# Designing a nanobody against FliW

The target is flagellar assembly factor FliW from Jatrophihabitans.

Target sequence: MTTSVLSEPTTASTVRLVEPLPGFDDELDFTLIPIDPDGVLLAMRSMRNPGLRFVLTPAECFFEGYRPALGDAVATALGAASEADLRVLLVLTIAGDLTDATVNLRAPVIMARGGSAALQVVLDDETLSMHQPLLPTVAPH

Starting nanobody, numbered sequentially rather than by an antibody scheme: QVQLQESGGGLVQAGGSLRLSCAVSGILVSRSAVYWYRQAPGKQRELVAIIAIDGSTIYADSAKGRFTISRDNTKNTVYLQMDNLKPEDTAVYYCNADRGVNEYWGQGTQVTVSS

Structure prediction before any mutation:
Amino acid sequence: MTTSVLSEPTTASTVRLVEPLPGFDDELDFTLIPIDPDGVLLAMRSMRNPGLRFVLTPAECFFEGYRPALGDAVATALGAASEADLRVLLVLTIAGDLTDATVNLRAPVIMARGGSAALQVVLDDETLSMHQPLLPTVAPH
Amino acid sequence: QVQLQESGGGLVQAGGSLRLSCAVSGILVSRSAVYWYRQAPGKQRELVAIIAIDGSTIYADSAKGRFTISRDNTKNTVYLQMDNLKPEDTAVYYCNADRGVNEYWGQGTQVTVSS
């Protein structure tokens, strides 16, 4: 195991957004909770509004080649030493079950490893899909 | 069919203790994140405690040091031990199991703390 990307397991934690999500100006404090045994799905839920809930996935779980350029400003905003210390989480839209799920590759949620700050970054790359299917239509093997 | 049933609420004097139970059928608590919320009259529902699949826990500031969430996988039940209760803890307490695609709520159990 010399070249594998190792997923870090996510434990239950609290997250504070550096900036509010668009459309939810009053919501900064969330919990981030693994909701499957393999840690590929995380619930990000408002601490004061349980109806405000997002399902996230670590980008490396489904999109190995997705490496957005985040820059030092994002690392600094999150209290991270460098971009290498950042986690990239993708927001899912689920319309029934995971076979129909899509992710927004243009607006990842970024957090520092081992930290509690998070930021949704809107990327300036028009080629990134906001509705990328989570599961490929062609099986990987 | 998934069902969550809270129990263990009631009337207690300030400083007392209660243990709430959330009995679950249709899914395994060992494979779910389970939350306790509460809602006082005229107020928003607010988080109390969480137990995640890996057993890690989160508590709201109002609960830290007084409440303990725990899980018994053999009974498929999650508990909320509430100690040193205060009148401000008076609320209907709800459990929630979150499986990502689906989440499930119980009907609630009333806790009343008298001074």

Every structure and binding outcome here is a computed prediction, not a measurement.

## CDR2 and the target's N-terminal stretch

Is the design with I to N at position 58 predicted to be a poorer binder than the starting nanobody?

Result: Yes, a far poorer one, so the start remains the parent sequence, on which the next design is built. In CDR2, I58 lies against target A12, S13, T14 and T31. Asparagine keeps only A12, and a new contact between binder Y37 and target R45 does not compensate. A polar amide probably covers the methyl groups of this patch less well than a hydrocarbon side chain does.

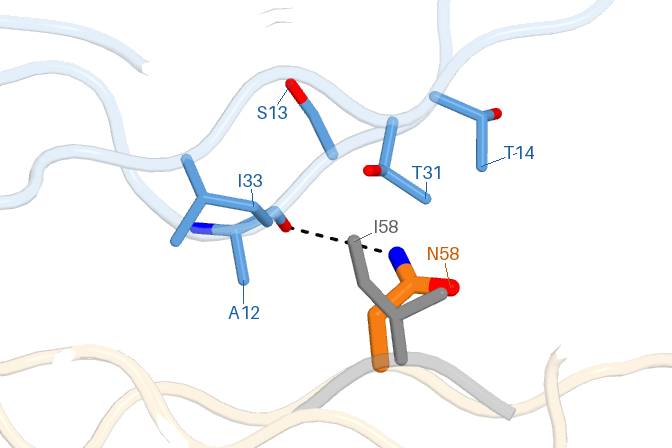
I to N at position 58, with the old side chain in grey, the new one in orange, and target A12, S13, T14, T31 and I33 in blue. Dashes in these pictures mark polar contacts in a single prediction; the text goes by what most predictions agree on, which may be fewer bonds.

What's the predicted binding outcome of I to R at position 50?

Result: A large reduction, and the mutation is dropped. I50 of CDR2 rests on target T31 and I33. With arginine the binder cannot be placed reliably, so there are no new contacts to read. A long, charged side chain probably fits poorly against this largely nonpolar spot.

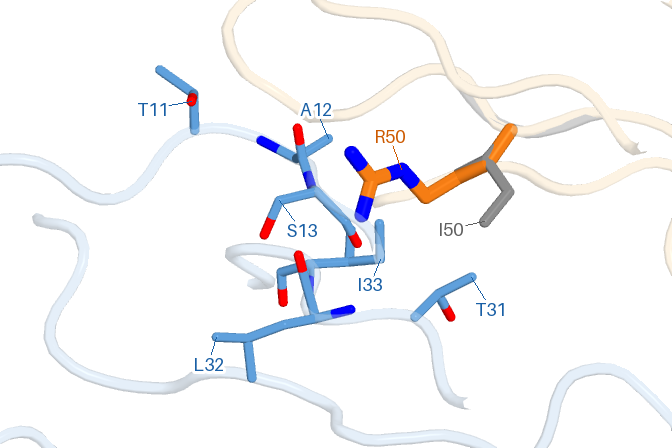
I to R at position 50, overlaid on the parent sequence's pose, near target A12, S13, T31 and I33.

How would you characterise the impact of S to G at position 56 on the modelled bound state?

Result: Its stability is essentially unaltered, and the parent sequence keeps serine. S56 of CDR2 only grazes target T11 and A12, while glycine makes no lasting contact. In this background there seems to be little to lose.

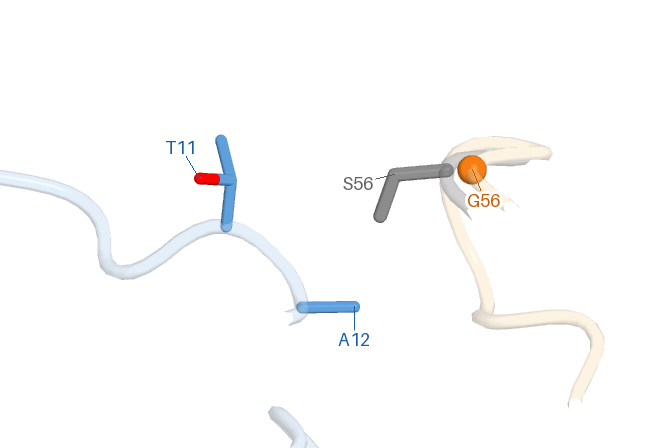
S to G at position 56, beside target T11 and A12.

In what direction, if any, would I to L at position 58 with G to A at position 100 move predicted binding?

Result: Upward, and this design becomes the parent sequence. L58 still covers target A12, S13 and T14, though it gives up T31. In CDR3, A100 keeps the backbone hydrogen bond that glycine makes to target R53 and adds packing against target I35. The extra methyl group or leucine's different branching could explain the gain, but their effects cannot be separated.

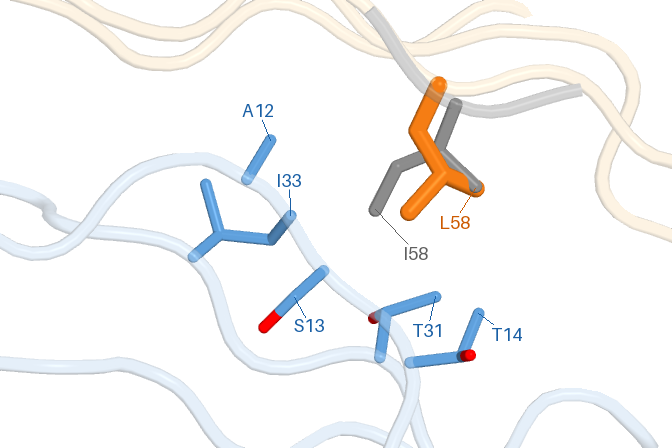
I to L at position 58, with target A12, S13, T14 and T31.

Is the design with I to Y at position 50 and L to F at position 58 predicted to be a poorer binder than the parent sequence?

Result: Yes, a poorer binder, and neither mutation is kept. Y50 retains target T31 and I33, adds A12 and hydrogen-bonds to the S13 backbone. F58 keeps target T14 but leaves A12 and S13 for M47, and binder S56 loses a hydrogen bond to the target A12 backbone.

CDR3 contacts shift too. Binder A100 trades its packing on target I35 and its bond to R53 for a backbone bond with I35, binder N96 bonds to target R45, and binder E103 packs against target R53. Two aromatic rings may be too bulky for the CDR2 patch, though neither can be blamed alone.

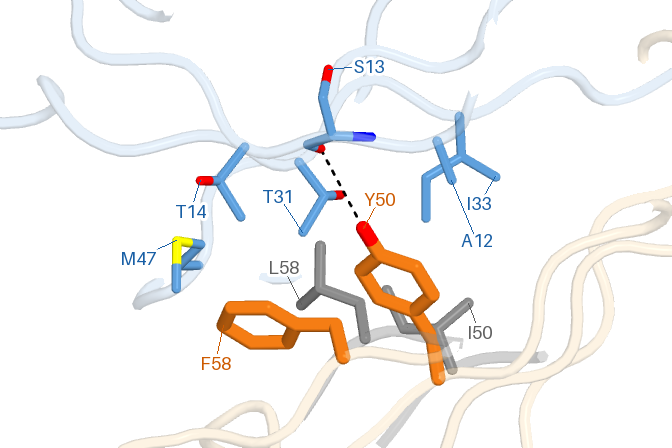
I to Y at position 50 and L to F at position 58, with target A12, S13, T14, T31, I33 and M47.

## CDR3 and the target's arginines

What's the predicted binding outcome of D to L at position 98?

Result: An improvement, and leucine joins the parent sequence. Binder D98 touches target I35 and forms salt bridges with target R45 and R53, whereas leucine simply packs against these residues. Binder E103, already paired with target R45, now bridges to R53 as well, and binder N96 gains a hydrogen bond to target R45. Binder A100 exchanges its packing on target I35 and its bond to R53 for a backbone-to-backbone bond with I35.

Arginine has a hydrocarbon stem as well as a charged tip. Leucine may suit the stems while avoiding the cost of stripping water from an aspartate, leaving E103 to meet the charges.

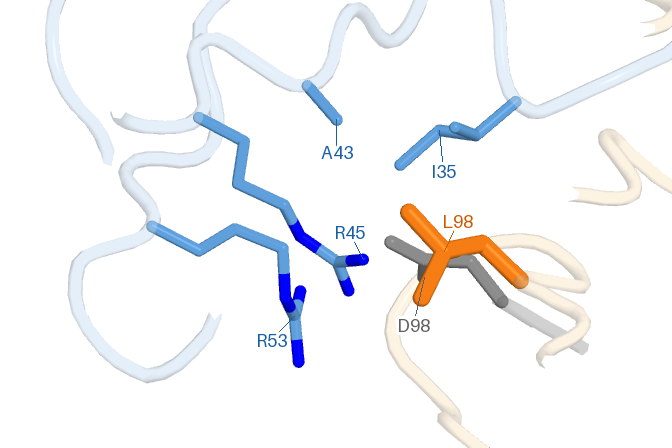
D to L at position 98, among target I35, A43, R45 and R53.

How would you characterise the impact of R to L at position 31 with E to K at position 103 on the modelled bound state?

Result: It is strongly destabilised, and both mutations are discarded. In the parent sequence, R31 of CDR1 leans on target P37 and binder E103 pairs with target R45 and R53. The new design has no dependable pose. Repulsion between lysine and those arginines is a plausible cause, although the CDR1 mutation may contribute.

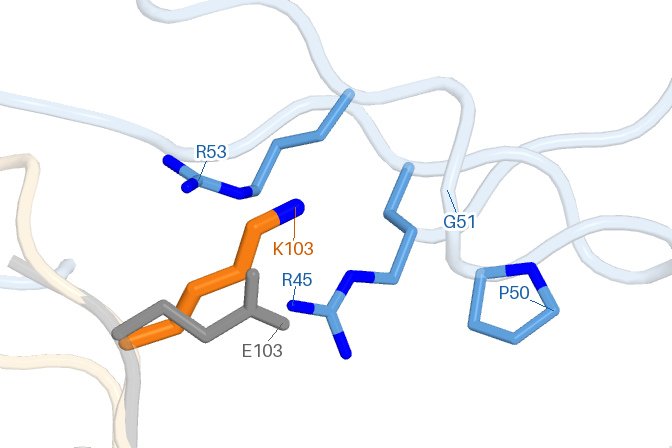
E to K at position 103, overlaid on the parent sequence's pose, near target R45, P50 and R53.

In what direction, if any, would R to Y at position 99 with V to I at position 101 move predicted binding?

Result: Upward, and both CDR3 mutations enter the parent sequence. Binder V101 touches only target I94, while the larger isoleucine also reaches D97 and L98 in that target loop. Position 99 merely brushes target I35 with either side chain, and binder D54 gains contact with target T11. Fuller packing at 101 is the visible explanation, but removing a positive charge from a loop that faces arginines could also help.

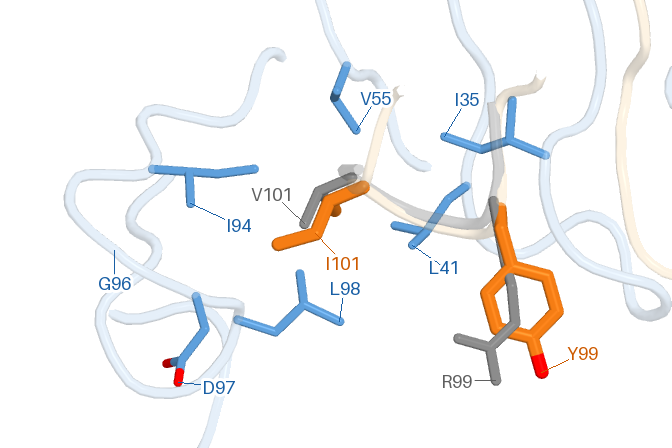
V to I at position 101 and R to Y at position 99, with target I35, I94, D97 and L98.

## CDR2 and CDR3 around target residues 33 to 37

Is the design with I to M at position 53 and E to D at position 103 predicted to be a poorer binder than the parent sequence?

Result: Yes, a poorer binder, so it is set aside. In CDR2, M53 covers target I35, D36 and P37 just as isoleucine does, and D103 keeps the salt bridges to target R45 and R53. These contacts do not explain the loss. Nearby, binder A100 loses its backbone bond with target I35, and binder I101 lets go of target D97 while gaining a backbone bond to R53. The shorter acid may be tugging CDR3 out of place.

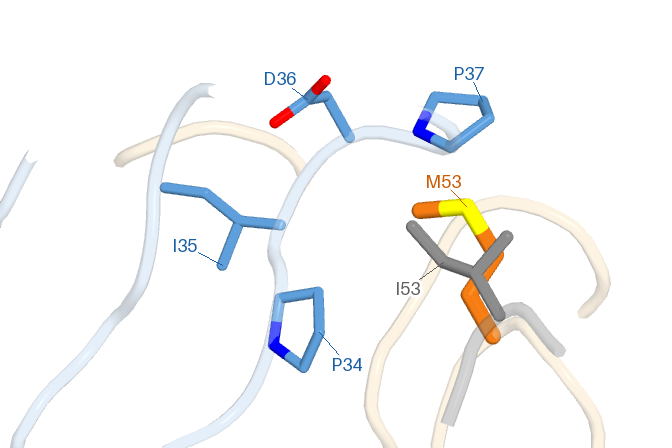
I to M at position 53, against target P34, I35, D36 and P37.

What's the predicted binding outcome of T to A at position 57 with L to R at position 98?

Result: A large reduction, and the parent sequence stands. The binder adopts a different pose, in which R98 hydrogen-bonds to the backbone of target P133, L134 and L135, in place of leucine's packing on target I35, R45 and R53. Position 57 of CDR2, previously without a stable contact, makes a backbone bond to target D38. The target's arginines probably repel another arginine, though that mutation is not tested alone.

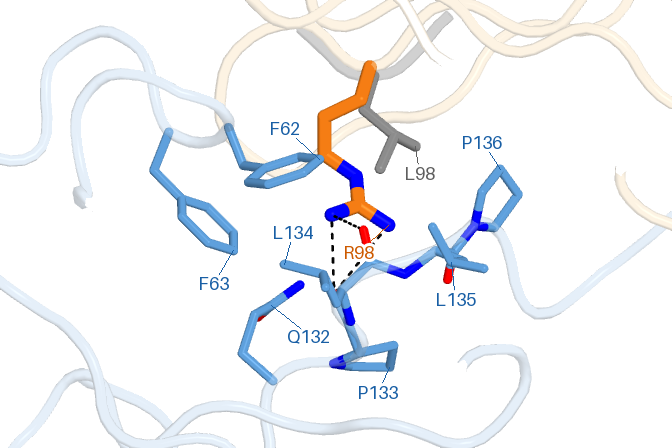
L to R at position 98, with the earlier binder overlaid on the new pose, near target P133, L134 and L135.

How would you characterise the impact of A to P at position 52 on the modelled bound state?

Result: It is destabilised, and alanine stays. A52 of CDR2 only skims target A12 and I33, while proline presses on these and on P34. However, binder D54 loses target T11, and binder S56 loses its bond to the target A12 backbone. Proline's rigid ring may reshape the loop, gaining local packing at its neighbours' expense.

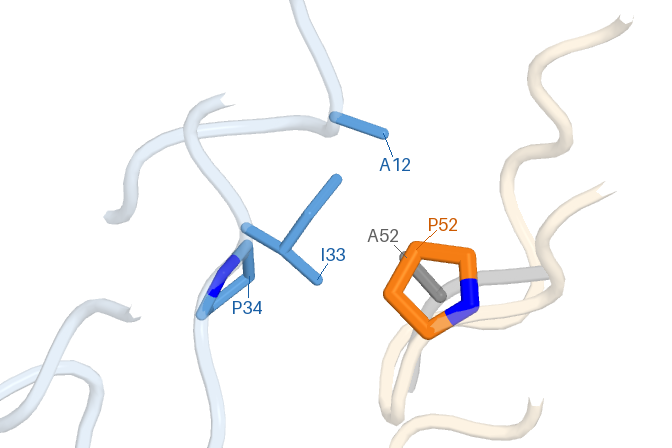
A to P at position 52, beside target A12, I33 and P34.

In what direction, if any, would E to P at position 103 move predicted binding?

Result: Sharply downward, so glutamate is retained. The salt bridges to target R45 and R53 vanish, and the binder takes another pose with P103 against target P136. Proline removes the charge and restricts the backbone, and both effects may matter.

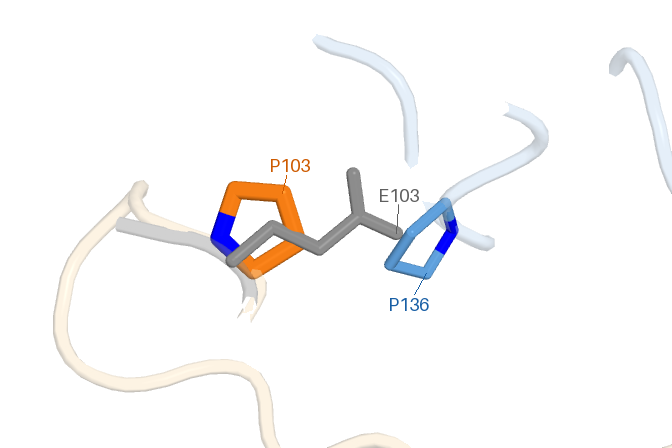
E to P at position 103, with the earlier binder overlaid on the new pose, beside target P136.

Is the design with D to Q at position 54 and Y to I at position 99 predicted to be a poorer binder than the parent sequence?

Result: Yes, a far poorer one, and neither mutation carries forward. D54 of CDR2 sits against target T11, whereas glutamine bonds to the target T10 backbone and touches P34. I99, like tyrosine, hardly meets target I35. Binder A52 gains target P34, while binder Y35 loses target R45. These modest exchanges do not readily explain so large a drop.

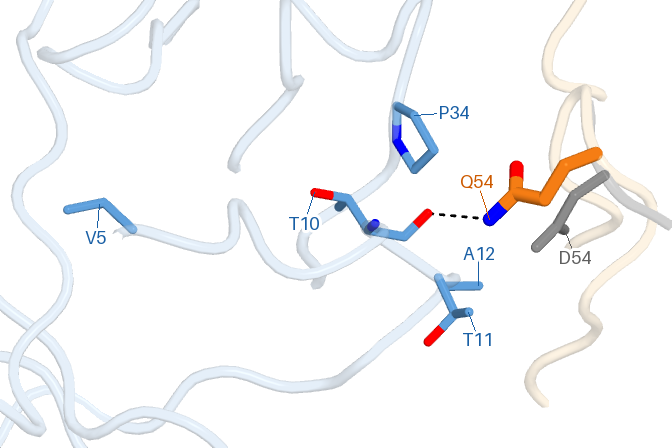
D to Q at position 54, near target T10, T11, A12 and P34.

## The target's strands around I33 and R45

What's the predicted binding outcome of N to R at position 96?

Result: A reduction, and asparagine remains. N96 of CDR3 hydrogen-bonds to target R45. Arginine reaches the backbone of target P50 but puts a positive charge beside target R45. Binder Y37 loses its hydrogen bond to that residue, binder L98 loses target R53, and binder A100 loses its backbone bond with target I35, although binder I101 gains one to target R53. Repulsion probably unsettles the surrounding network.

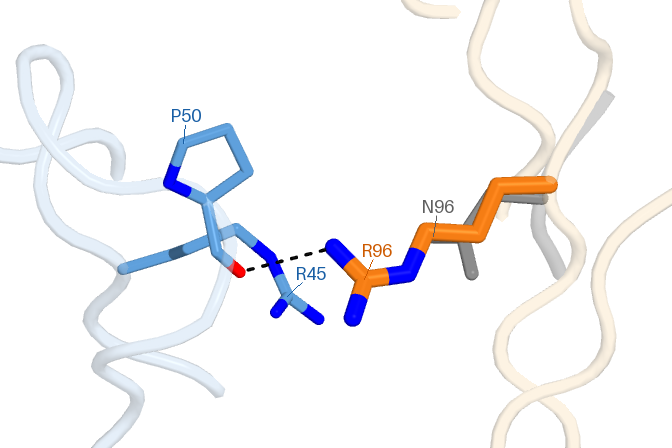
N to R at position 96, with target R45 and P50.

How would you characterise the impact of Y to F at position 35 with S to A at position 56 on the modelled bound state?

Result: It is strongly destabilised, and the parent sequence is unchanged. Each mutation removes a hydroxyl. Y35 of CDR1 lies against target R45, but phenylalanine only grazes target I33 and R45. A56 loses serine's bond to the target A12 backbone, and binder D54 slips off target T11. The earlier neutral glycine at 56 might seem to implicate position 35, but it replaces a serine that shows no such bond, so either mutation could matter here.

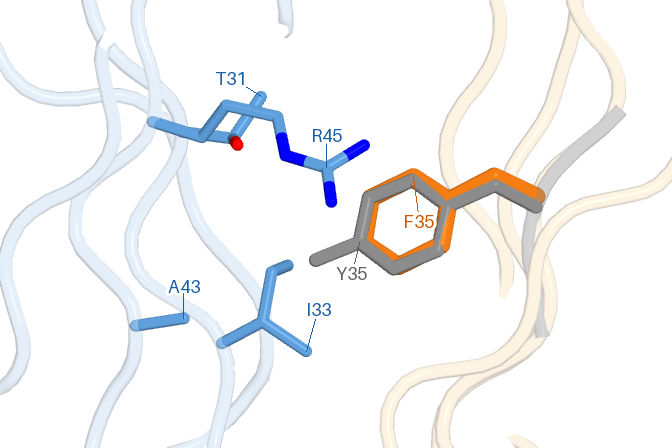
Y to F at position 35, near target T31, I33, A43 and R45.

In what direction, if any, would A to S at position 33 with L to I at position 58 move predicted binding?

Result: Downward, and neither is adopted. A33 of CDR1 lightly touches target I33, P34 and I35, and serine makes a hydrogen bond to the P34 backbone. I58 keeps target A12, S13 and T14 and regains T31. The added contacts do not explain the decline. Burying a hydroxyl may cost more than its bond repays, or leucine may simply fit better at 58.

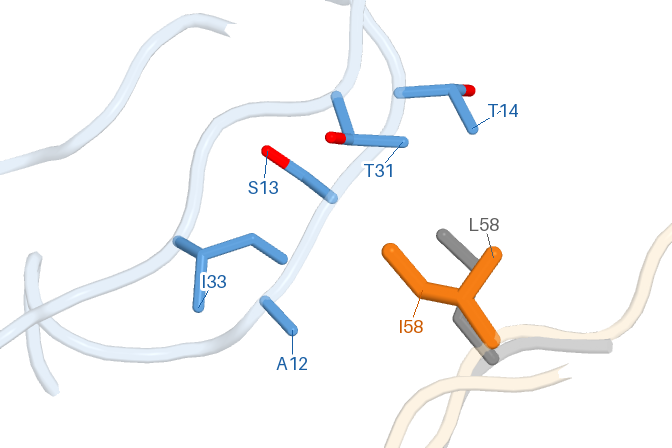
L to I at position 58, with target A12, S13, T14 and T31.

## The whole interface

The best design carries I to L at position 58, D to L at 98, R to Y at 99, G to A at 100 and V to I at 101. It is predicted to bind far better than the start, with a confidently modelled interface.

Its sequence: QVQLQESGGGLVQAGGSLRLSCAVSGILVSRSAVYWYRQAPGKQRELVAIIAIDGSTLYADSAKGRFTISRDNTKNTVYLQMDNLKPEDTAVYYCNALYAINEYWGQGTQVTVSS

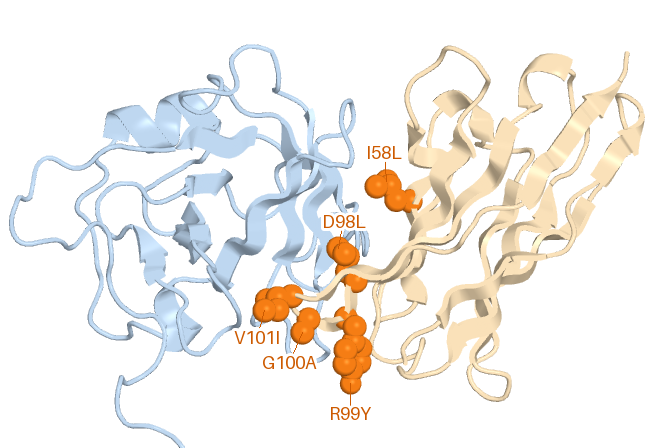
The final complex, with the target in pale blue, the binder in pale orange and the side chains that differ from the start as orange spheres.

In CDR2, the predictions favour medium-sized aliphatic side chains: I50 on target T31 and I33, I53 on target I35 to P37, and L58 on target A12 to T14. Binder D54 and the S56 hydroxyl appear to hold the loop against target T11 and A12, while R31 of CDR1 rests on target P37.

Around target R45 and R53, they favour a mix of packing and polar partners. The binder's L98 and Y35 supply the packing, its N96 and framework Y37 the hydrogen bonds, and its E103 the negative charge. Binder A100 pairs its backbone with target I35, and the nonpolar I101 reaches the target loop at I94, D97 and L98.

The predictions disfavour positive charge at binder positions 50 and 96, and probably at 98 and 103. They also argue against asparagine at 58, paired aromatic rings at 50 and 58, proline at 52 or 103, and removing the hydroxyls at 35 and 56 together.